# Edits to a minibinder against a thioredoxin-like fold protein

The target was a thioredoxin-like fold domain-containing protein from Methanosarcinales.

Target sequence: MTEKPEVILVKKLEYKRVDCTCGVAVMSTDPSPDISEAIKNVVREFGARFSILDTTVHPDAVSRYHIKELPAVVIEEKTYPADKGVVRKVLRELSRQI

Starting binder sequence: SYIRRLFIRLVKREARKYPEYKVDVEFQEDYDDFVIFIRLKGKPGIIIIVDARKLLRLLRRSKGSDEEVIRRVVRELFRLVKDEFNQ

This is the structural model for those sequences.
């Protein structure tokens, strides 16, 4: 059991290489790295887990999380705008509930 | 799991060979992805997504220990990153 929330940034990445020699990996670059870094830094301030879902690799993520607009942030199954201020507010509220 | 911890450990070990890179590794639970963030000052950052299910299949069909196979995969990934940064 973990009490640390996971913060998932859902966005479209840009492919650079499709496979390593064994086919298990995709290499991409982030077309909007400033947004990604800002959100990651906020997530780390709260000791929460940060990850990315690339809609190029996982196109079903949009329907899974009921996302209306990309990029988006998913925290505890709820979707928010991909904005560091919004993420900070949500994580601050969750930390009070512990 | 053992394989999740082993993969992450071996990525961090390989990253020591590239002290100029800033490397983070996370596991995305919903899709069983390892997500590797690799950054070098002055270059666009690289994100590598490794499908853990495909990795497990590779481990089953490969000769050698899990550690040996993962080490080879990780070395290849960092070689590709180096090539990308050198373009």
């Amino acid at each position: 059991m973990t009490e640390k929330p996971e913060v998932i940034l859902v966005k479209k990445l840009e492919y650079k290489r499709v496979d390593c020699t064994c086919g298990v990996a995709v290499m991409s670059t982030d077309p909007s790295p400033d947004i990604s870094e800002a959100i990651k830094n906020v997530v780390r301030e709260f000791g929460a887990r940060f990850s990315i879902l690339d809609t190029t690799v996982h196109p079903d993520a949009v329907s899974r999380y009921h996302i209306k607009e990309l990029p988006a942030v998913v925290i505890e199954e709820k979707t928010y705008p991909a904005d560091k201020g919004v993420v900070r507010k949500v994580l601050r509220e969750l930390s009070r509930q512990i | 799991s053992y394989i999740r911890r082993l993969f992450i450990r071996l990525v961090k070990r390989e990253a020591r060979k590239y002290p100029e890179y800033k490397v983070d590794v996370e596991f995305q639970e919903d899709y069983d992805d390892f997500v590797i963030f690799i950054r070098l000052k002055g270059k666009p950052g690289i994100i590598i997504i490794v499908d853990a299910r495909k990795l497990l299949r590779l481990l089953r069909r490969s000769k050698g220990s899990d550690e040996e196979v993962i080490r080879r995969v990780v070395r290849e990934l960092f070689r590709l990153v180096k090539d990308e940064f050198n373009q």

All structures and binding outcomes described here were predicted by computation, and none was measured.

## 1. Asp30→Trp + Lys54→Trp + Leu77→Val

The binder bearing Asp30→Trp + Lys54→Trp + Leu77→Val was predicted to fall far short of the parent sequence, here the starting design. Binder loop residue Asp30 had formed a salt bridge with target Arg64 and a hydrogen bond with target Tyr65, whereas tryptophan only rested against the arginine. In the binder's helices, Trp54 still met target Val24, and Val77 gave up marginal contacts. The lost polar pairings may have mattered, but no edit could be blamed individually, and none was kept.

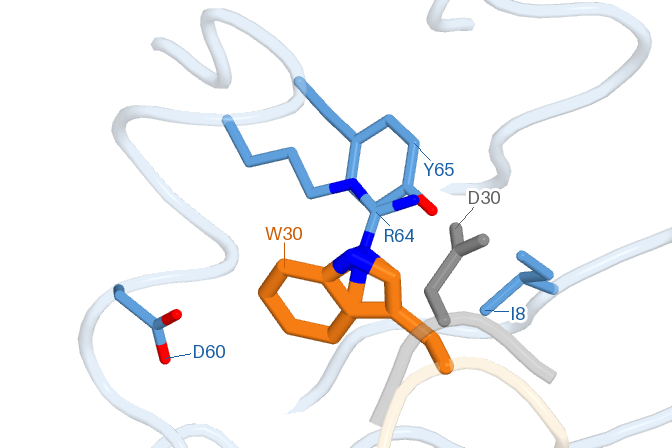
Asp30→Trp, with the old side chain in gray, the new one in orange, and target Ile8, Asp60, Arg64 and Tyr65 in blue. The close-ups each come from a single predicted structure, whose polar contacts are dashed; the description keeps to bonds found in a majority of the models.

## 2. Asp24→Asn + Asp33→Gly + Glu84→Asp

After Asp24→Asn + Asp33→Gly + Glu84→Asp, the binder showed a large loss in predicted affinity, and the parent sequence was retained. Neutralizing binder Asp24, on the first strand, removed salt bridges to target Lys40 and Arg44. Binder Gly33 lost the hydrogen bond to target His58, while the shorter Asp84 kept target Lys16 but lost Arg17 and Met27. Poorer pairing with the target's basic residues probably contributed, although the edits were not separated.

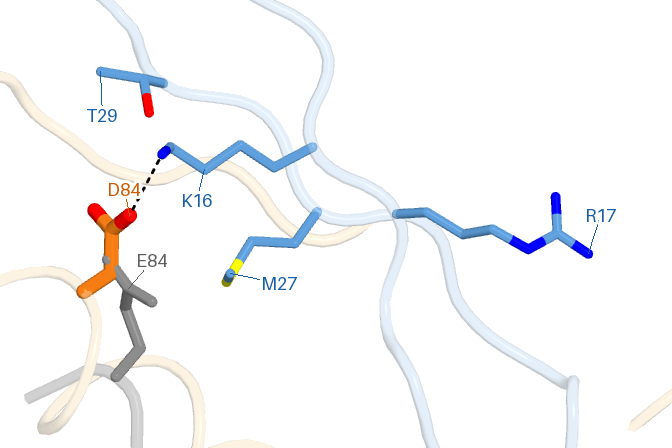
Glu84→Asp beside target Lys16, Arg17, Met27 and Thr29.

## 3. Gln28→Asn + Ile49→Tyr + Asp51→Ser

Of the parent sequence and the Gln28→Asn + Ile49→Tyr + Asp51→Ser mutant, neither was the better predicted binder, so the parent stayed. On the binder's third strand, Tyr49 added packing and hydrogen bonds to the backbone of target Ile52 and Asp54, and Ser51 preserved backbone pairing with target Val24. Binder Asn28, however, only grazed target Glu6, Ser51 and Leu53, which glutamine had engaged. Gains and losses may have cancelled.

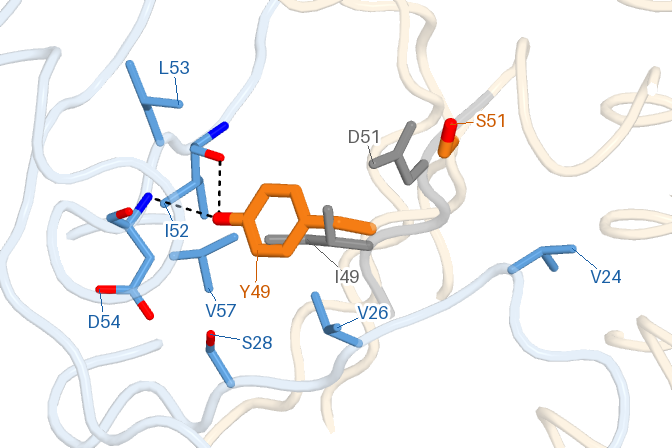
Ile49→Tyr + Asp51→Ser among target Val24, Val26, Ile52, Asp54 and Val57.

## 4. Asp30→Arg

The computed verdict on Asp30→Arg was essentially unchanged binding, and the edit was not kept. Reversing this loop charge replaced the salt bridge to target Arg64 with an unfavorable pairing of like charges. The new arginine also formed a salt bridge with target Glu6 and lay against target Ile8, which plausibly compensated.

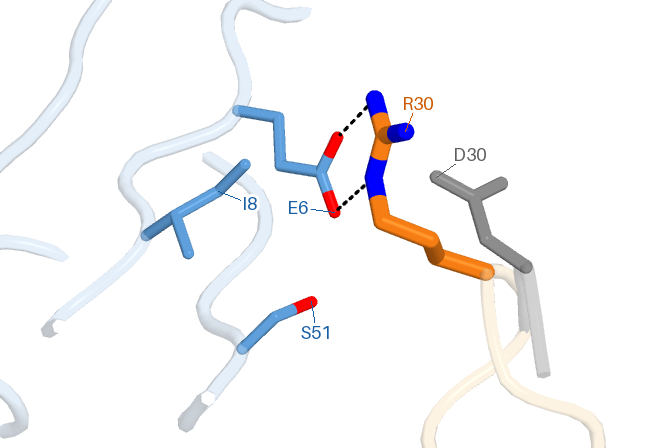
Asp30→Arg near target Glu6, Ile8 and Ser51, with the old binder overlaid on the new pose.

## 5. Asp83→Gln

Judged against the parent sequence, Asp83→Gln conferred no appreciable change in predicted binding and was left out. This position on the binder's third helix only brushed target Arg17 with either side chain, so its charge appeared to matter little.

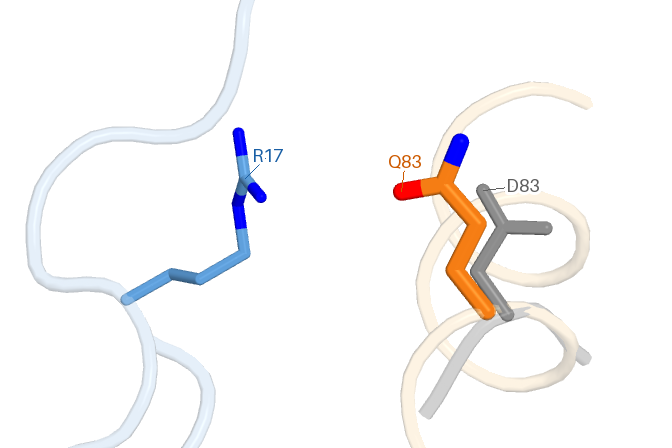
Asp83→Gln beside target Arg17.

## 6. Ile46→Thr

The binder bearing Ile46→Thr was predicted to perform like the parent sequence, which was retained. Both β-branched side chains sat against target Met27 from the binder's third strand, and neighboring binder Gly45 gained a backbone hydrogen bond with target Asp30. The site seemed to tolerate a smaller, more polar residue.

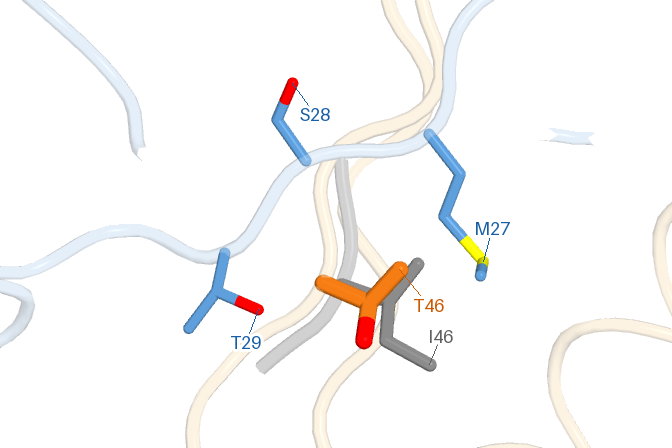
Ile46→Thr alongside target Met27, Ser28 and Thr29.

## 7. Tyr31→Phe

After Tyr31→Phe, the binder showed a loss in modelled affinity, and the edit was dropped. Binder loop residue Tyr31 had nestled among target Leu53, His58, Asp60 and Arg64, hydrogen-bonding to the aspartate. Phenylalanine kept target Leu53 and His58 and reached Ala61, but lost the other two. Leaving the ring at this partly polar site without its hydroxyl was a likely cause.

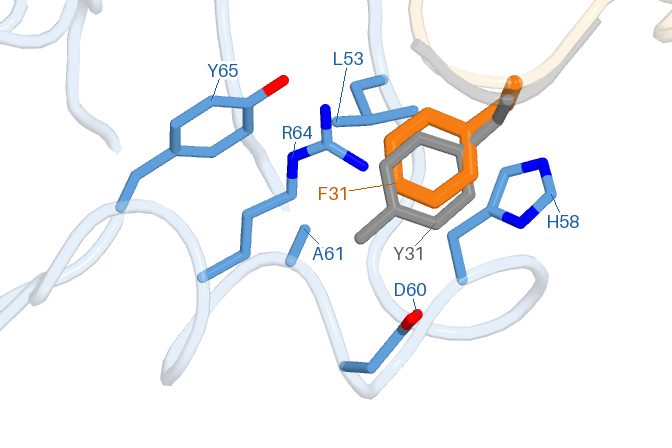
Tyr31→Phe among target Leu53, His58, Asp60, Ala61 and Arg64.

## 8. Asp30→His

Between the parent sequence and the Asp30→His mutant, the better predicted binder was the parent, which stayed in place. Histidine hydrogen-bonded to target Arg64 but gave up the salt bridge, along with the bond to target Tyr65. Unlike arginine in mutant 4, it found no replacement salt bridge, which may explain why the two fared differently.

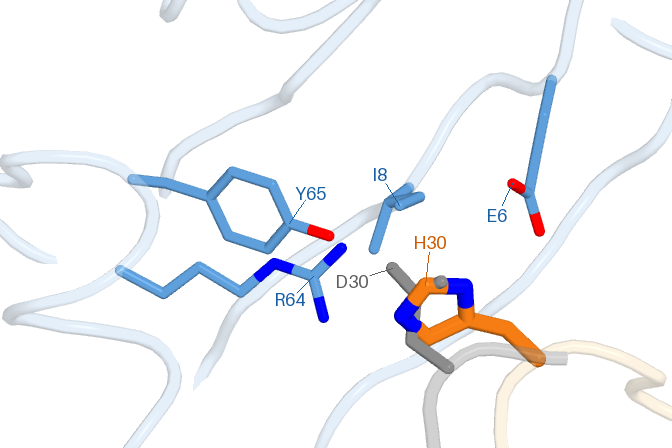
Asp30→His near target Glu6, Ile8, Arg64 and Tyr65.

## 9. Tyr31→Thr

For Tyr31→Thr, the predicted verdict was roughly unchanged binding, and the edit was not adopted. Threonine retained none of tyrosine's contacts, yet escaped the penalty seen with phenylalanine. Elsewhere, binder Lys22 gained a salt bridge to target Glu37 while binder Glu29 lost one to target Arg49. The contacts did not readily explain the result, which suggested that tyrosine was dispensable here.

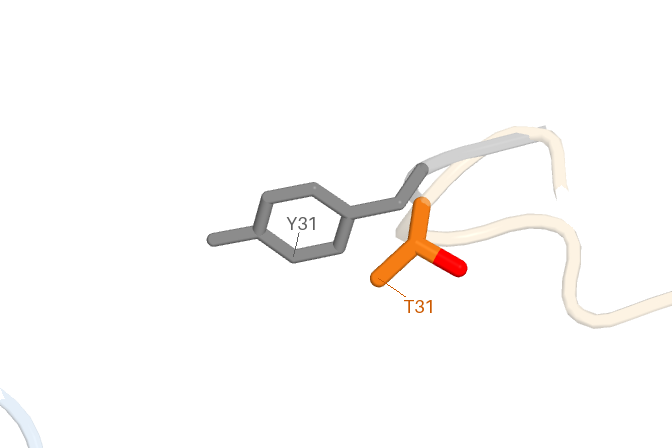
Tyr31→Thr, with the old binder overlaid on the new pose and no target residue near enough to draw.

## 10. Gln28→Gly

Relative to the parent sequence, Gln28→Gly conferred diminished predicted binding and was discarded. From the binder's first strand, glutamine had hydrogen-bonded to target Glu6 and covered target Ser51 and Leu53. Glycine left that surface almost untouched, and its flexibility may also have loosened the strand, since binder Phe27 lost its backbone hydrogen bond to target Arg49.

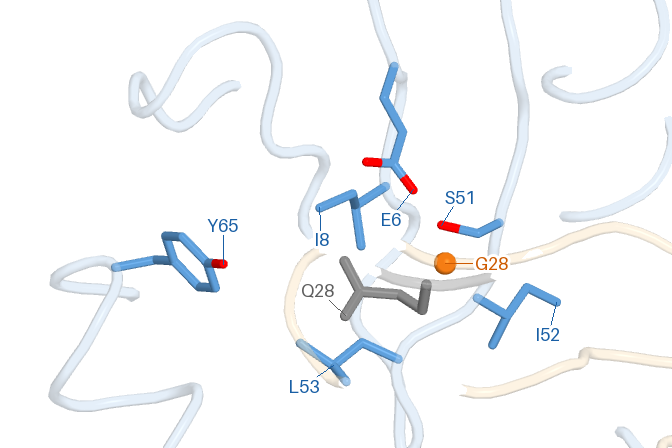
Gln28→Gly facing target Glu6, Ile8, Ser51 and Leu53.

## 11. Asp33→Thr + Ile46→Leu + Val81→Trp

The binder bearing Asp33→Thr + Ile46→Leu + Val81→Trp was predicted to underperform the parent sequence and was set aside. On the binder's second strand, Thr33 lost aspartate's hydrogen bond and packing with target His58. Binder Leu46 maintained contact with target Met27, which Trp81, despite its bulk, only skimmed. Position 33 showed the clearest local loss, but its effect was not isolated.

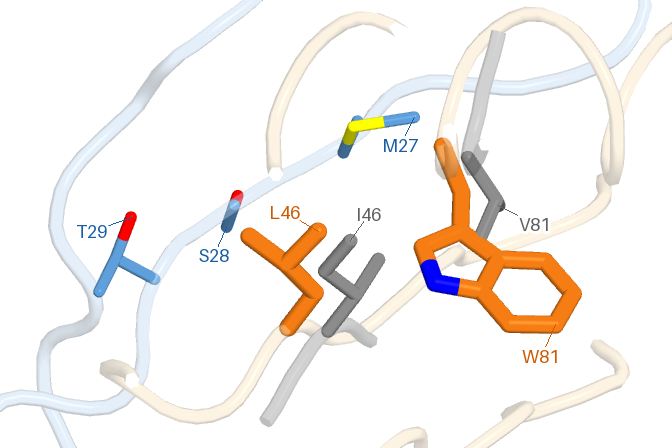
Ile46→Leu + Val81→Trp near target Met27, Ser28 and Thr29.

## 12. Phe37→Thr

After Phe37→Thr, computed affinity was about level with that of the parent sequence, which was kept. The ring on the binder's second strand had leaned on target Phe50 and Ile52, whereas threonine made no lasting contact. Either the ring contributed little, or a new salt bridge between binder Lys22 and target Glu37 may have offset its loss.

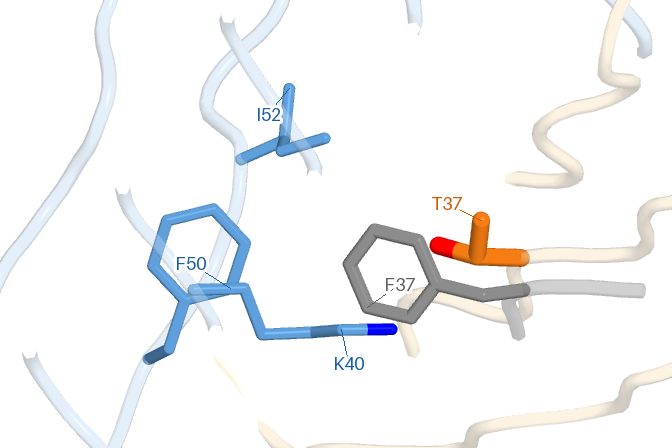
Phe37→Thr opposite target Lys40, Phe50 and Ile52.

## 13. Gln28→Leu

Of the parent sequence and the Gln28→Leu mutant, the better predicted binder was the mutant, which became the new parent sequence. Leucine gave up the hydrogen bond to target Glu6 and settled against target Ile8 and Leu53. Together with the sparse contacts of asparagine and glycine, this suggested that the position benefited from a side chain large and nonpolar enough to cover those two aliphatic residues.

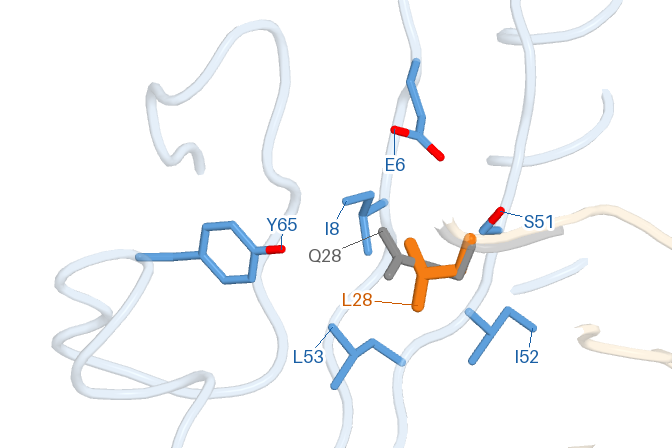
Gln28→Leu facing target Glu6, Ile8, Ser51 and Leu53.

## 14. Phe37→Lys

The modelled verdict on Phe37→Lys was greatly reduced binding, and the edit was rejected. In the new parent sequence, binder Phe37 contacted target Ser36 and Ile52, and lysine exchanged these for a salt bridge with target Glu37. Because threonine had been tolerated, removal of the ring seemed an insufficient explanation. Placing a charge beside a largely nonpolar patch was the likelier cost.

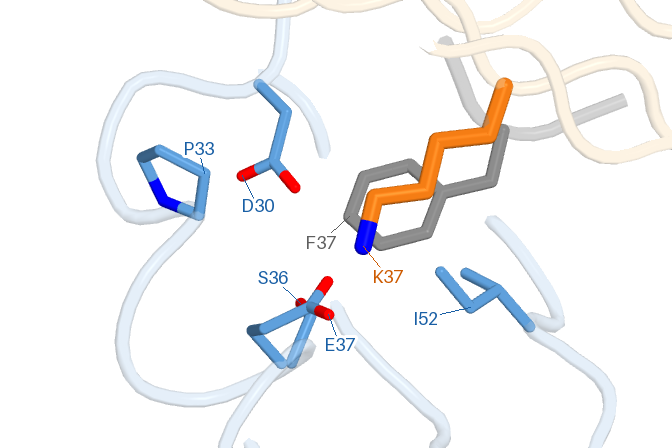
Phe37→Lys near target Pro33, Ser36, Glu37 and Ile52.

## 15. Tyr31→Phe

Judged against the parent sequence now carrying Leu28, Tyr31→Phe conferred weaker predicted binding and was again dropped. The ring remained well packed among target Leu53, His58, Ala61, Arg64 and Tyr65. As in mutant 7, however, its hydrogen bond to target Asp60 disappeared, as did the bond from the backbone of binder Asp30 to target Arg64. Packing apparently did not make up for these losses.

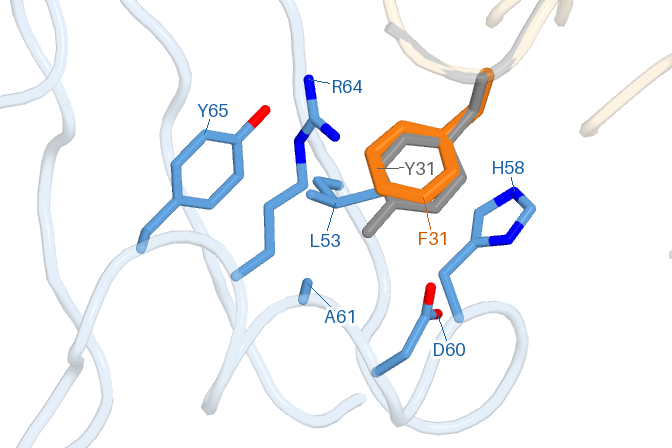
Tyr31→Phe among target Leu53, His58, Asp60, Arg64 and Tyr65.

## 16. Glu29→Leu

The binder bearing Glu29→Leu was expected to perform much like the parent sequence, which remained in use. This binder loop residue had already lost its salt bridge to target Arg49 when Leu28 was introduced. Leucine only grazed target Glu6, so little appeared to be lost or gained.

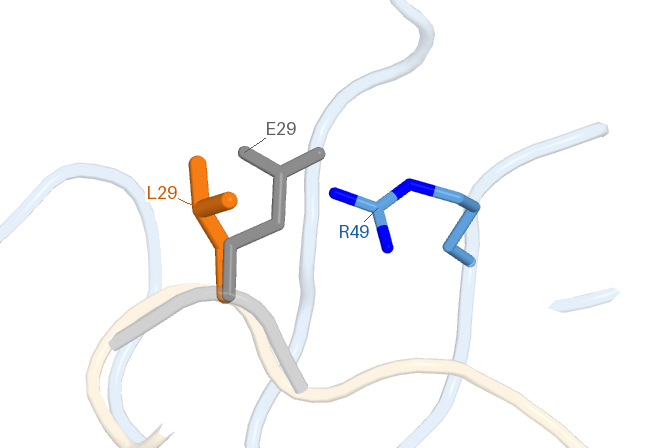
Glu29→Leu beside target Arg49.

## 17. Ile49→Tyr

After Ile49→Tyr, the binder showed a gain in predicted affinity over the parent sequence, and the edit was carried forward with Leu28. Tyrosine preserved the third strand's backbone pairing with target Val26 and its packing against target Val26 and Val57. It also reached target Asp54 and hydrogen-bonded to the backbone of that residue and of target Ile52. A ring with a polar tip thus appeared to suit a nonpolar site bordered by available backbone groups. The accompanying edits in mutant 3 may have masked this benefit.

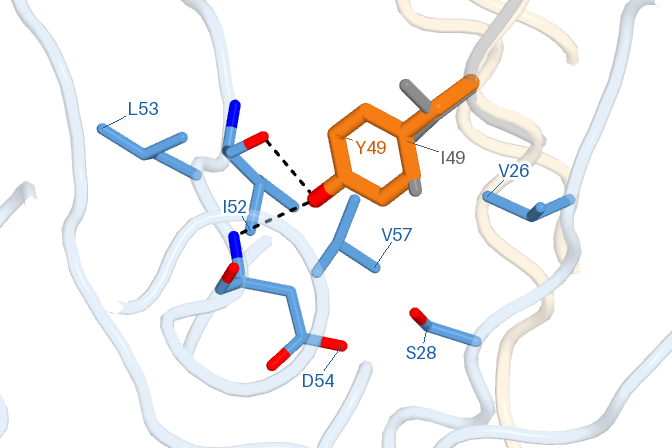
Ile49→Tyr among target Val26, Ile52, Asp54 and Val57.

## 18. Glu76→His

Between the parent sequence and the Glu76→His mutant, the predictions favored neither, and the parent was retained. Both side chains lay against target Cys20 from the binder's third helix, suggesting that this contact did not depend on a negative charge.

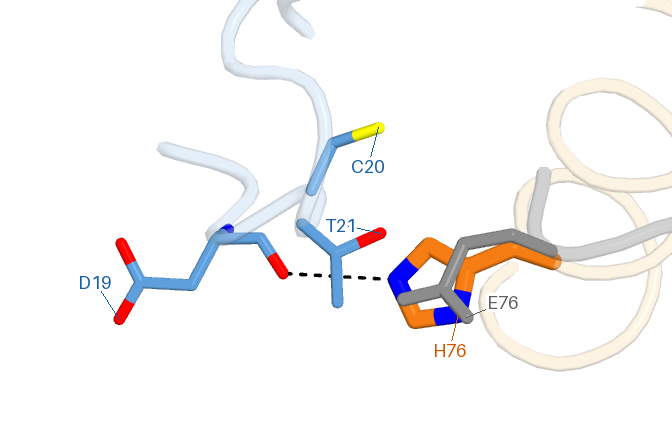
Glu76→His beside target Asp19, Cys20 and Thr21.

## 19. Phe37→Met + Arg39→Phe + Ile47→Val

Judged against the parent sequence, Phe37→Met + Arg39→Phe + Ile47→Val conferred improved predicted binding, and all three edits were kept. On the binder's second strand, Met37 lay along target Phe50, Ser51 and Ile52, while Phe39 covered target Pro33, Ser36 and Glu37. Removing binder Arg39 cost a salt bridge to target Glu37 but relieved a like-charge pairing with target Lys40. Binder Val47 kept its backbone bond to target Ser28 and added contact with target Leu13. Broader nonpolar coverage was a plausible reason for the gain, though no single edit could be credited.

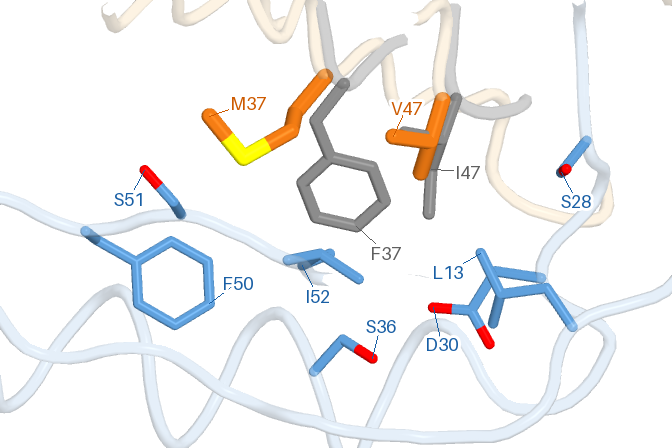
Phe37→Met + Ile47→Val among target Leu13, Ser28, Phe50, Ser51 and Ile52.

## The final design and the target's preferences

The best design was mutant 19, which carried Gln28→Leu + Phe37→Met + Arg39→Phe + Ile47→Val + Ile49→Tyr. It was predicted to bind far better than the starting design, and its interface was modelled with confidence.

Final binder sequence: SYIRRLFIRLVKREARKYPEYKVDVEFLEDYDDFVIMIFLKGKPGIVIYVDARKLLRLLRRSKGSDEEVIRRVVRELFRLVKDEFNQ

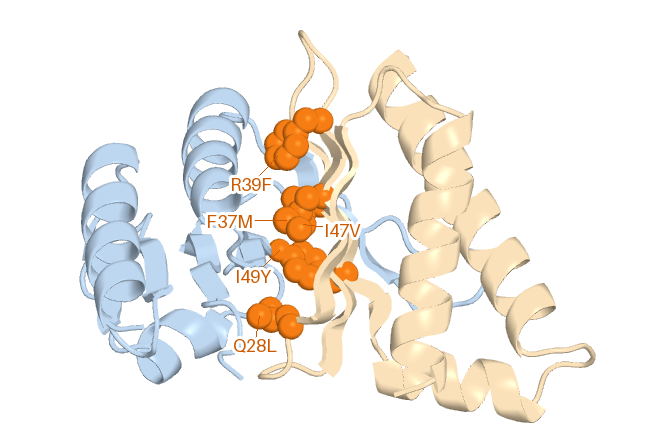
The whole final complex, with the target in pale blue, the binder in pale orange and side chains differing from the start as orange spheres.

The predictions favored a binder whose third strand paired, through the backbone at positions 45, 47, 49 and 51, with target Asp30, Ser28, Val26 and Val24. On that framework, two binder side chains helped individually: leucine at 28, covering target Ile8 and Leu53, and tyrosine at 49, combining packing with hydrogen bonds to the target backbone. Nonpolar Met37, Phe39 and Val47 on the binder were favored as a set.

Around this core, the favored binder kept acidic residues at 24, 30, 33 and 84, facing target Lys40 and Arg44, Arg64, His58 and Lys16, respectively. Of these, only position 30 was edited alone, and it also tolerated arginine. Binder position 31 accepted tyrosine or threonine, and the single edits at 29, 46, 76 and 83 made little difference. The predictions argued against binder glycine at 28, histidine at 30, phenylalanine at 31 and, especially, lysine at 37, where a new salt bridge came with a large loss in computed binding.